The target was sulfide:quinone oxidoreductase from Gammaproteobacteria, represented by this sequence: MKAKQVTDDFAVAEQLTADDVDMMAAAGFKTIICNRPDGESHGQPLRAEIQAVAEDHDMVFKYIPVVSGQLSLEDVAAFTEALDEAPKPVLAYCRSGTRSIQLWGLASGLKGMAPEEVVRLGAQAGYDLNGVAGWLAQQSEG

The starting binder was this nanobody, numbered straight along its chain: DVQLQASGGGSVQAGGSLRLSCVASQNISNIKILGWYRQVPGSQRERVALILGLNIKYAGSVEGRFTISRDNAKNSIYLQMNNLKPEDSAVYYCRAALYNVYWGQGTQVTVSS

Backbone model:
């Protein structure tokens, strides 16, 4: 597993294992956010198992599951609040990192990051956030 | 820094209405995340109503009864609360999220049976 750095304070990753959490703690992450519902794939670690390891390292763990293809405004609200409150740096994960970074992009843009910067940071981390930028542009009223 | 001043709370009978106001110390037109939260002693603060850009979300328990709005010219956010129930009794806090998060000081709402 490899954390994909987005900003100094935020990274995304694919599905974590318990061993990955040990490595994230050693790397200095203070918060893990899980964006993947339990039961998406056979053999998927239960989020409670990941949570237990994170909390053994005194990390904050937050569960904000997003069903693939069904990212909602409720998910954005919850993720925005988690980013605001959580000790930094934060690692968010789902299956591929895509849902996690989309939530980050929406939250960051709503908080004032320019949509083009969201795209640039997303691309730097290996993700295409042009759809997120398009949505953010629609939230601006002239 | 943004300072938020909440007001408009009070005591009301069940079925009544109140309108909460939150005045910001500076222009809020650039702020896209604004909301109202409430807290009953001994519980965690819960989200009641939220503006996310052009979109509005409500807690299920208040949907259809409460309306959040903003008036950028007055640097103000409002919560119109209709058909109040005793379980709506709480301290209500306004919140604005930018790079930093700003909270109002709270205003008490008490709904009697």
């Amino acid at each position: 597993m490899k954390a994909k750095q987005v900003t100094d304070d935020f990274a995304v990753a694919e599905q974590l294992t318990a061993d990955d959490v040990d490595m994230m703690a050693a790397a200095g992450f203070k918060t893990i956010i899980c964006n993947r519902p339990d039961g998406e794939s056979h053999g998927q670690p239960l989020r409670a198992e990941i949570q237990a390891v994170a909390e053994d390292h005194d990390m904050v763990f937050k569960y904000i599951p997003v069903v693939s293809g069904q990212l909602s405004l409720e998910d954005v609200a919850a993720f925005t609040e988690a980013l605001d409150e959580a000790p930094k740096p934060v690692l968010a994960y789902c299956r591929s990192g895509t849902r996690s970074i989309q939530l980050w992009g929406l939250a960051s843009g709503l908080k004032g990051m320019a949509p083009e910067e969201v795209v640039r940071l997303g691309a730097q981390a290996g993700y295409d956030l042009n759809g997120v930028a398009g949505w953010l542009a629609q939230q601006s009223e002239g | 820094d943004v300072q938020l001043q909440a007001s408009g709370g009070g005591s009301v009978q069940a079925g009544g209405s109140l309108r909460l106001s939150c005045v910001a110390s500076q222009n809020i037109s650039n702020i896209k995340i604004l909301g109202w939260y409430r807290q009953v002693p001994g519980s965690q603060r819960e989200r009641v109503a939220l503006i996310l850009g052009l979109n509005i979300k409500y807690a299920g328990s208040v949907e259809g009864r409460f309306t959040i709005s903003r008036d950028n010219a007055k640097n103000s956010i409002y919560l119109q609360m209709n058909n109040l129930k005793p379980e709506d009794s709480a301290v209500y806090y306004c919140r604005a999220a930018l790079y930093n998060v700003y909270w109002g000081q709270g205003t008490q709402v008490t709904v009697s049976s």

Nothing here was measured: the structures and outcomes alike were computed predictions.

The first trial made two mutations in the binder's CDR3 loop, Leu98His and Tyr99Lys. Both old residues only grazed the target's Lys111. Carrying the pair, the binder was predicted to bind better than the starting design, so both were kept. The new residues still just brushed Lys111, with His98 also near the target's Gly112. Such faint contacts did not explain the gain.

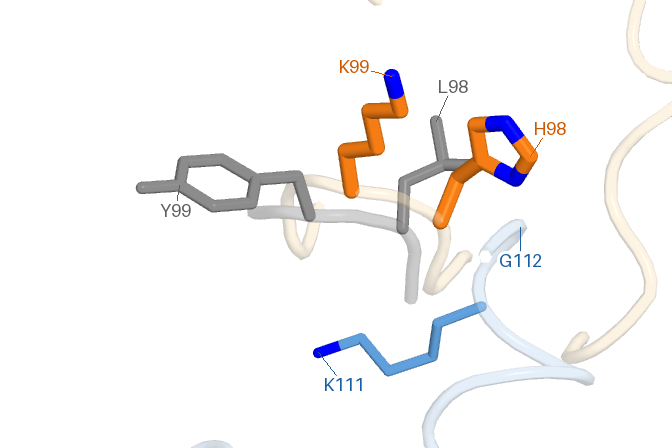
Leu98His and Tyr99Lys beside the target's Lys111 and Gly112, with old side chains in gray, new ones in orange and target residues in blue. Each close-up shows one of several predicted models, with close polar atoms joined by dashes; the text goes by what most predictions agree on, which may be fewer bonds.

Next came Gly53Val and Leu54Lys in CDR2. Gly53 lay near the target's Leu110 and Gln139, while Leu54 rested against Gln139 and hydrogen-bonded to it through the backbone. Following these mutations, the modelled complex showed severely impaired binding relative to the best design so far, and they were dropped. Val53 now pressed on Gln139 and Lys54 met the target's Gly142, but binder positions 54 and 55 lost their hydrogen bonds to Gln139. Either mutation could have unsettled the loop.

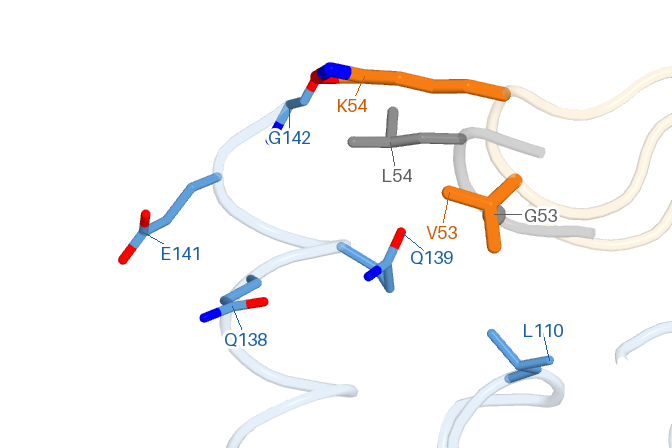
Gly53Val and Leu54Lys with the target's Leu110, Gln139 and Gly142.

Lys32Ser, in CDR1, replaced a side chain that by then lay against the target's Leu110, Gln139 and Ser140. In terms of predicted binding, it was a step backward, and the lysine stayed. Serine touched only Leu110, probably being too short to cover the same surface.

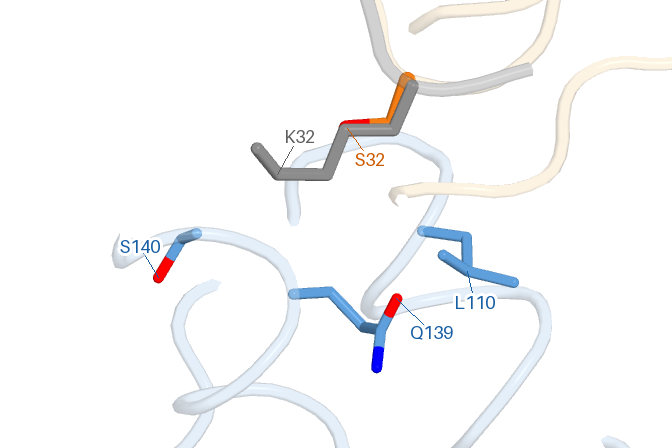
Lys32Ser with the target's Leu110, Gln139 and Ser140.

Lys57Ile changed a CDR2 residue that leaned on the target's Leu73. With this mutation, the modelled complex seemed far more tightly bound, and it became the best design so far. Isoleucine lay against both Leu73 and the neighboring Glu74, and the binder's Leu52 regained an earlier contact with the target's Leu110. A branched hydrophobic side chain likely covered Leu73 better than a flexible, charged one.

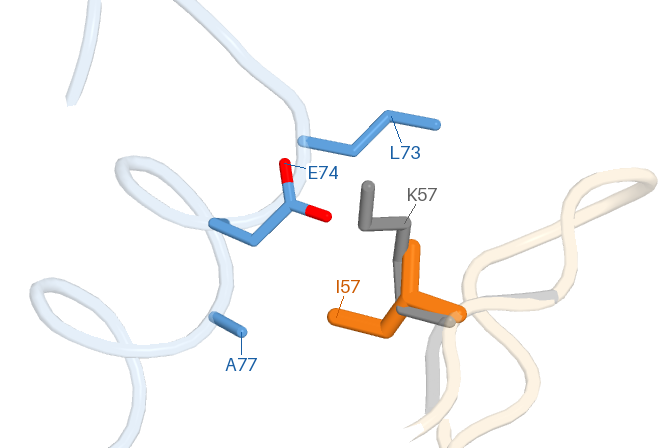
Lys57Ile with the target's Leu73, Glu74 and Ala77.

Back in CDR1, Lys32Leu and Ile33Leu altered two residues that each sat against the target's Leu110. The prediction was that recognition of the target would improve, and both were carried forward. Still touching Leu110, Leu32 also reached the target's Gln139, and Leu33 its Thr80. The binder's Leu52 shifted from the target's Leu73 to Val76, and the binder's Ala97 met the target's Lys111. Broader nonpolar contact may have helped, though neither leucine could be credited alone.

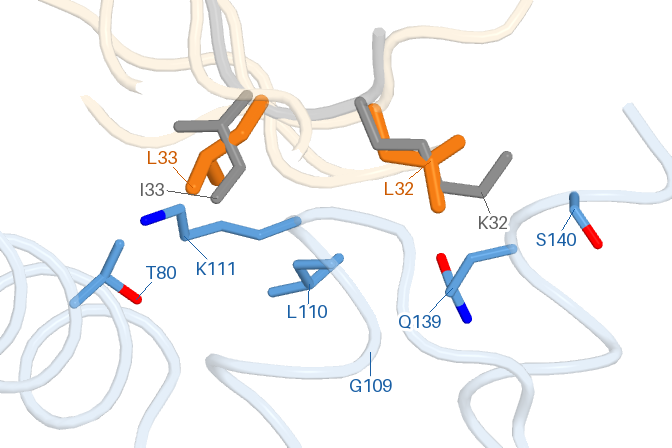
Lys32Leu and Ile33Leu with the target's Thr80, Leu110, Lys111 and Gln139.

Leu32Pro and Leu54Thr then replaced two leucines that both contacted the target's Gln139. Carrying them, the binder was expected to bind much worse than the best design so far, and the leucines remained. Thr54 added a hydrogen bond to Gln139, but Pro32 no longer reached it. The binder's Leu33 also left the target's Leu110, and its Ala97 and Lys99 let go of the target's Lys111, although its His98 moved in. Rigid proline may have distorted CDR1, but the threonine could not be cleared of blame.

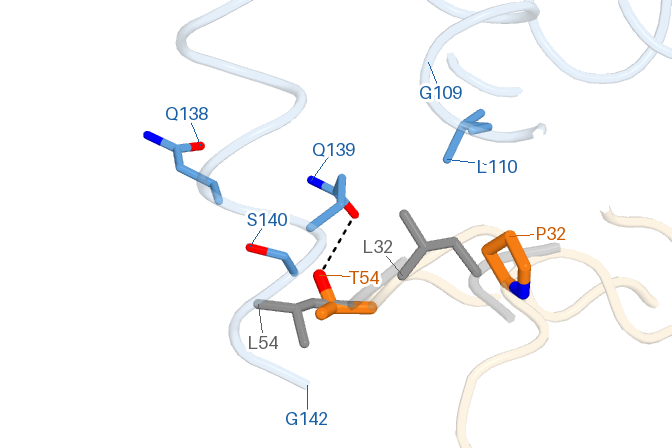
Leu32Pro and Leu54Thr with the target's Leu110, Gln138 and Gln139.

Asn100Asp put a negative charge on a CDR3 residue that scarcely reached the target's Lys111. Following the mutation, computed binding was essentially unchanged, and it was not kept. Aspartate stayed just as peripheral, apparently too distant for a salt bridge.

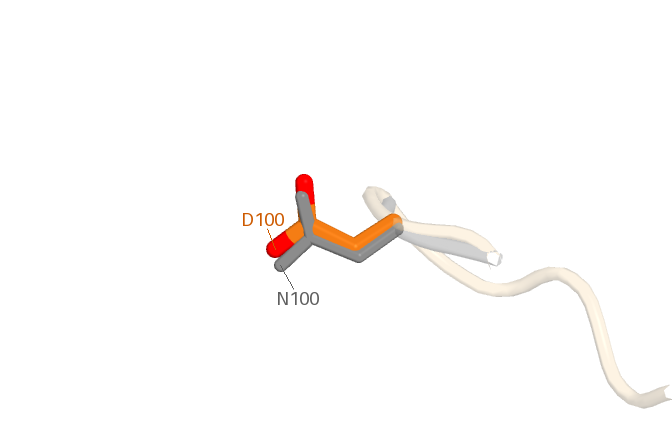
Asn100Asp, with no target residue close enough to be drawn.

Lys99Tyr restored the original residue at a position whose backbone now hydrogen-bonded to the backbone of the target's Lys111. For predicted binding, this was neither a clear gain nor a clear loss, so Lys99 stayed. Tyrosine preserved that bond, and also touched the target's Gly112 and hydrogen-bonded to its backbone. The useful part of this position may have been the main chain, which both residues supplied.

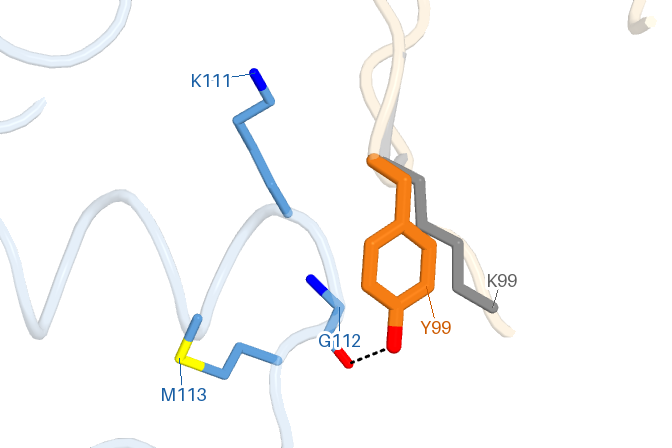
Lys99Tyr with the target's Lys111, Gly112 and Met113.

Asn55Thr changed a CDR2 residue that rested on the target's Leu73 and hydrogen-bonded to its Gln139. With threonine, the modelled complex seemed more loosely bound, and the mutation was discarded. The Leu73 contact survived, but the hydrogen bond did not. Threonine's hydroxyl probably could not reach as far as asparagine's amide.

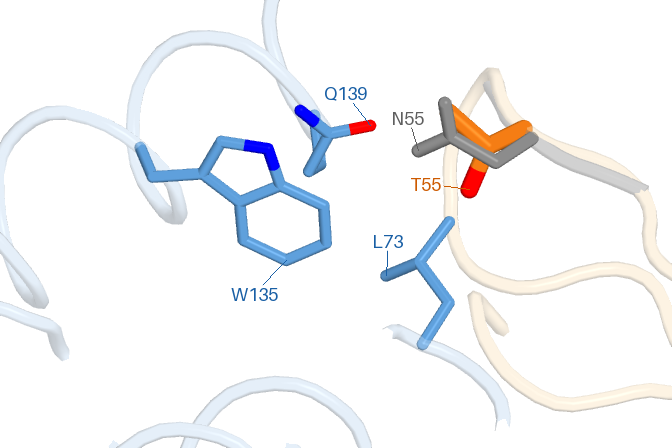
Asn55Thr with the target's Leu73, Trp135 and Gln139.

The next trial paired Leu33Ile with Ala97Asp. Leu33 had been lying against the target's Thr80 and Leu110, and Ala97 against its Lys111. Recognition was predicted to continue much as before, and neither mutation was adopted. Ile33 added a contact with Lys111, and Asp97 formed a salt bridge to it. However, that lysine now sat close to the binder's Arg95, and repulsion between them, or the cost of stripping water from aspartate, may have offset any benefit.

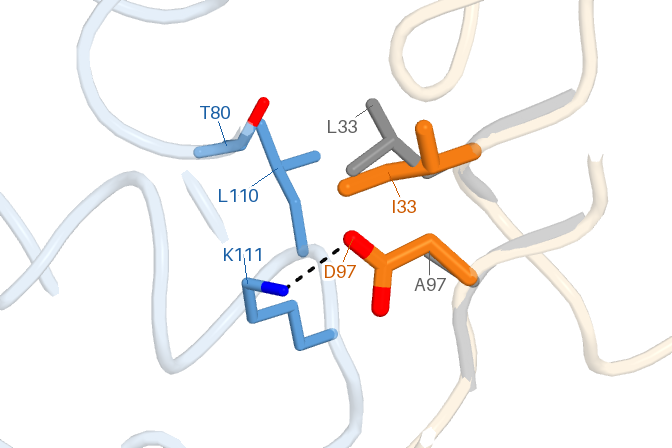
Leu33Ile and Ala97Asp with the target's Thr80, Leu110 and Lys111.

Ala97Ser changed only the alanine that touched the target's Lys111. Carrying serine, the binder was predicted to bind about like the best design so far, which stayed in place. Ser97 merely skimmed the target's Asp84, Leu110 and Lys111, suggesting that alanine's closer contact had contributed little.

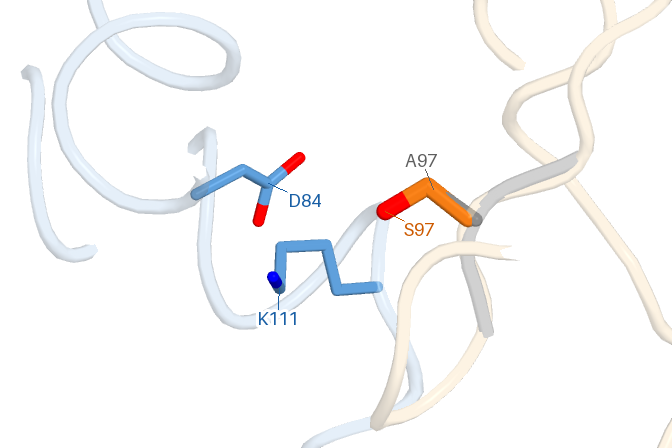
Ala97Ser with the target's Asp84 and Lys111.

Also in CDR3 came His98Trp and Val101Ala. The histidine had brushed the target's Lys111 and Gly112, and the valine had rested on its Asp84. Following these mutations, the complex showed impaired binding in the prediction, and both were set aside. Trp98 hardly touched Lys111, while Ala101 still met Asp84. Perhaps the large ring found no partner, or alanine covered less surface, but the contacts did not settle it.

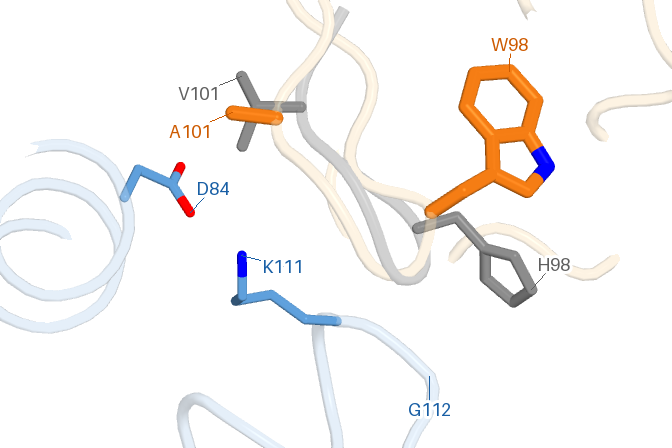
His98Trp and Val101Ala with the target's Asp84, Lys111 and Gly112.

Leu54Tyr was then combined with Asn55Thr, altering both CDR2 residues that hydrogen-bonded to the target's Gln139. In terms of computed binding, this was a large step backward, and the pair was rejected. Tyr54 kept the backbone bond, spread over the target's Gln138, Gln139 and Glu141, and bonded to the backbone of its Gly142. Thr55 again lacked the bond to Gln139. Since the pair fared worse than Asn55Thr alone, tyrosine likely added a cost in this setting despite its new contacts.

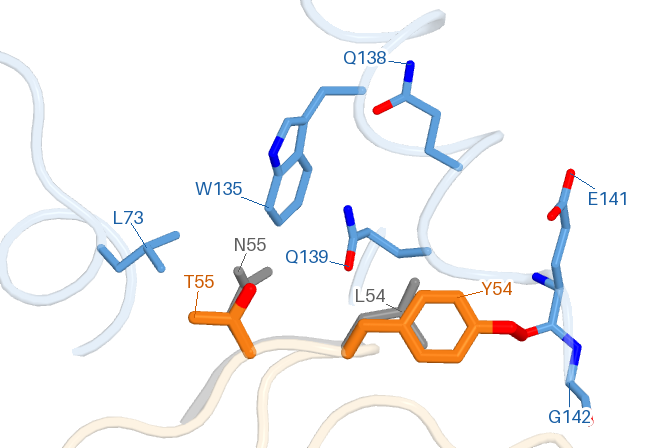
Leu54Tyr and Asn55Thr with the target's Leu73, Gln138, Gln139, Glu141 and Gly142.

Asn55Asp placed an acid of nearly the same shape where asparagine had linked the target's Leu73 and Gln139. With it, the predicted complex seemed less tightly bound, so asparagine was retained. Like threonine, aspartate touched Leu73 but lost the hydrogen bond to Gln139. Together, the two substitutions suggested that the neutral amide mattered, with its reach and its ability to donate a hydrogen bond.

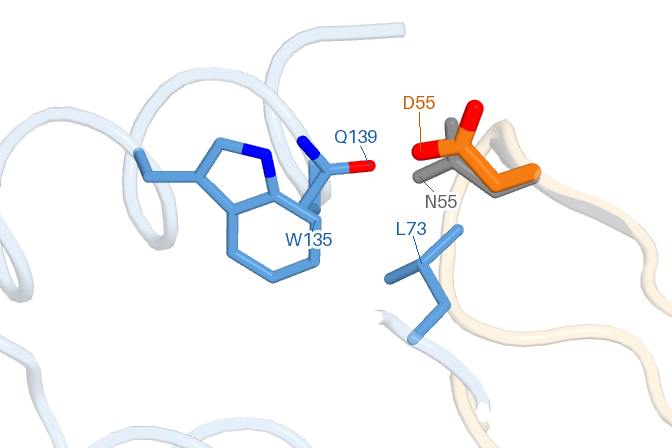
Asn55Asp with the target's Leu73, Trp135 and Gln139.

Ile57Ala shortened the side chain lying across the target's Leu73 and Glu74. Recognition was expected to deteriorate, and isoleucine stayed. Alanine made no lasting contact with the target. Set beside Lys57Ile, this suggested that isoleucine did more than remove a charge: its hydrophobic bulk had to reach the helix.

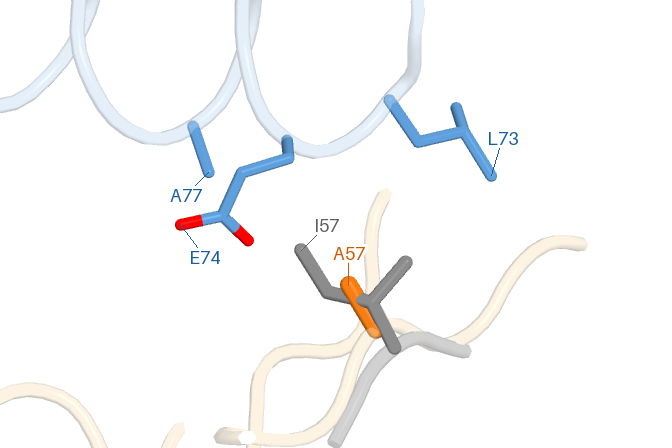
Ile57Ala with the target's Leu73, Glu74 and Ala77.

Gly53Ala added a methyl group where the binder had only lightly touched the target's Leu110 and Gln139. Carrying it, the binder was computed to bind worse than the best design so far, and glycine was kept. Ala53 met Gln139, but the binder's Leu32 lost that residue, and its Leu52 came away from the target's Val76 and Leu110. As in the earlier trial with valine, a side chain here seemed to disturb its neighbors, perhaps through crowding or by restricting the backbone.

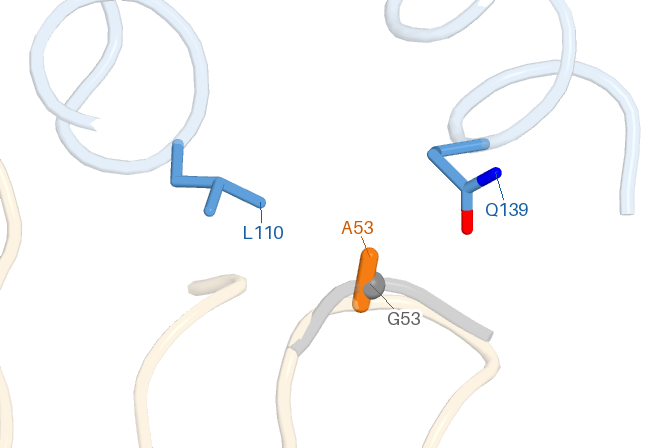
Gly53Ala with the target's Leu110 and Gln139.

Leu52Phe and Arg95Gly involved two loops. Leu52, in CDR2, nestled against the target's Val76 and Leu110, while Arg95, in CDR3, formed a salt bridge with its Asp84. Following these mutations, predicted binding was greatly impaired, and neither was kept. The binder could not be placed reliably on the target, so there were no new contacts to read. An oversized ring, the missing salt bridge or both could have been responsible.

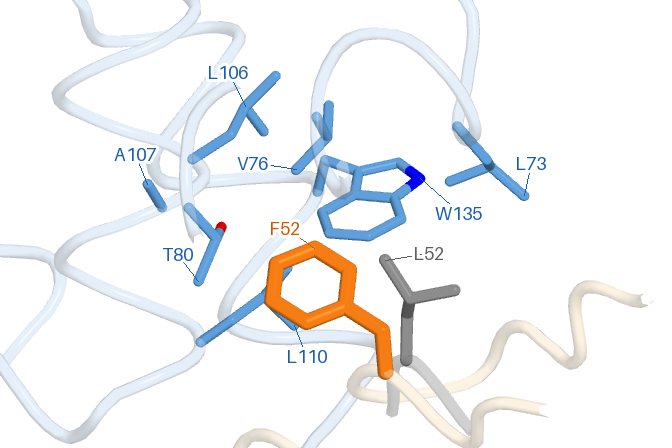
Leu52Phe, with the variant laid onto the earlier design's pose, among the target's Leu73, Val76, Leu110 and Trp135.

Leu32Asn and Leu54Arg put polar residues in place of the two leucines beside the target's Gln139. In terms of predicted binding, the pair brought no real gain or loss, and it was not adopted. Asn32 touched only the target's Leu110. Arg54 maintained the Gln139 contacts and added a hydrogen bond to the backbone of the target's Gln138, while the binder's Leu33 reached the target's Lys111. These additions may have balanced the contact lost at position 32.

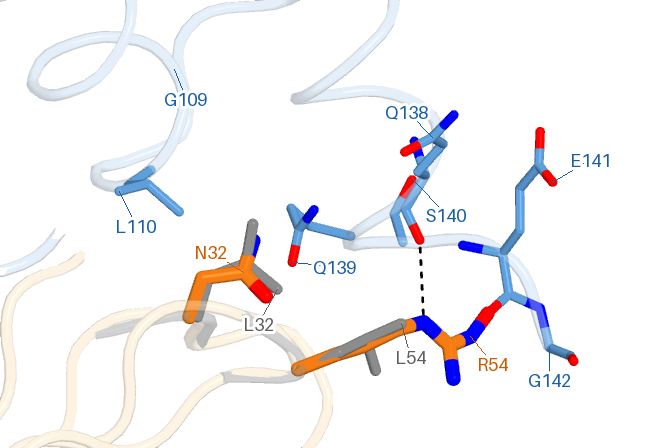
Leu32Asn and Leu54Arg with the target's Leu110, Gln138 and Gln139.

The best design overall therefore carried Lys32Leu, Ile33Leu, Lys57Ile, Leu98His and Tyr99Lys. It had a confidently modelled interface and was predicted to bind far better than the starting nanobody.

Its sequence was: DVQLQASGGGSVQAGGSLRLSCVASQNISNILLLGWYRQVPGSQRERVALILGLNIIYAGSVEGRFTISRDNAKNSIYLQMNNLKPEDSAVYYCRAAHKNVYWGQGTQVTVSS

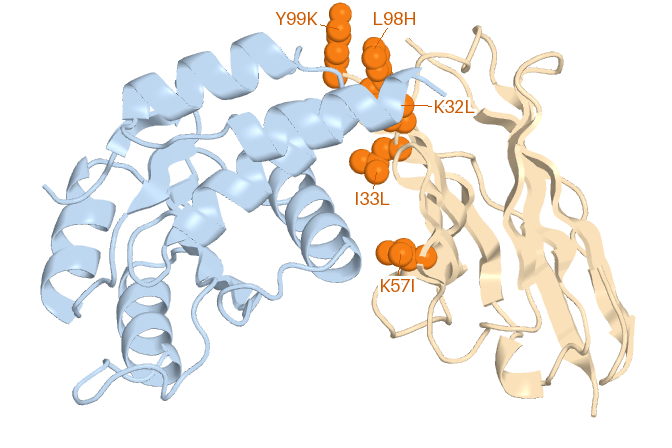
The whole final complex, with the target in pale blue, the binder in pale orange and the side chains that differ from the start as orange spheres.

So what did this target want from a binder? The predictions favored medium-sized hydrophobic side chains over the target's Leu73, Val76, Ala77 and Leu110. The binder's Ile57 was the clearest case, joined by its leucines at 32, 33, 50 and 52. Around the target's Gln139, they favored a CDR2 with glycine at 53, a backbone hydrogen bond from 54 and asparagine at 55. Leucine served at 54, and arginine was tolerated alongside Asn32.

The favored design also met the target's Glu81 with the binder's Tyr37 and Arg47, and the target's Asp84 with the binder's Arg95 and Val101, though none of these was mutated alone. Near the target's Lys111, the binder's His98 and Lys99 helped as a pair, but further polar contacts from positions 97 and 99 brought no predicted benefit.

The predictions argued against adding a side chain at binder position 53, replacing the amide at 55, or cutting back to alanine at 57 or serine at 32. Less specifically, they disfavored the pairs containing Pro32, Tyr54, Trp98 with Ala101, and Phe52 with Gly95. A new contact at one position was often worth little when its neighbors lost theirs.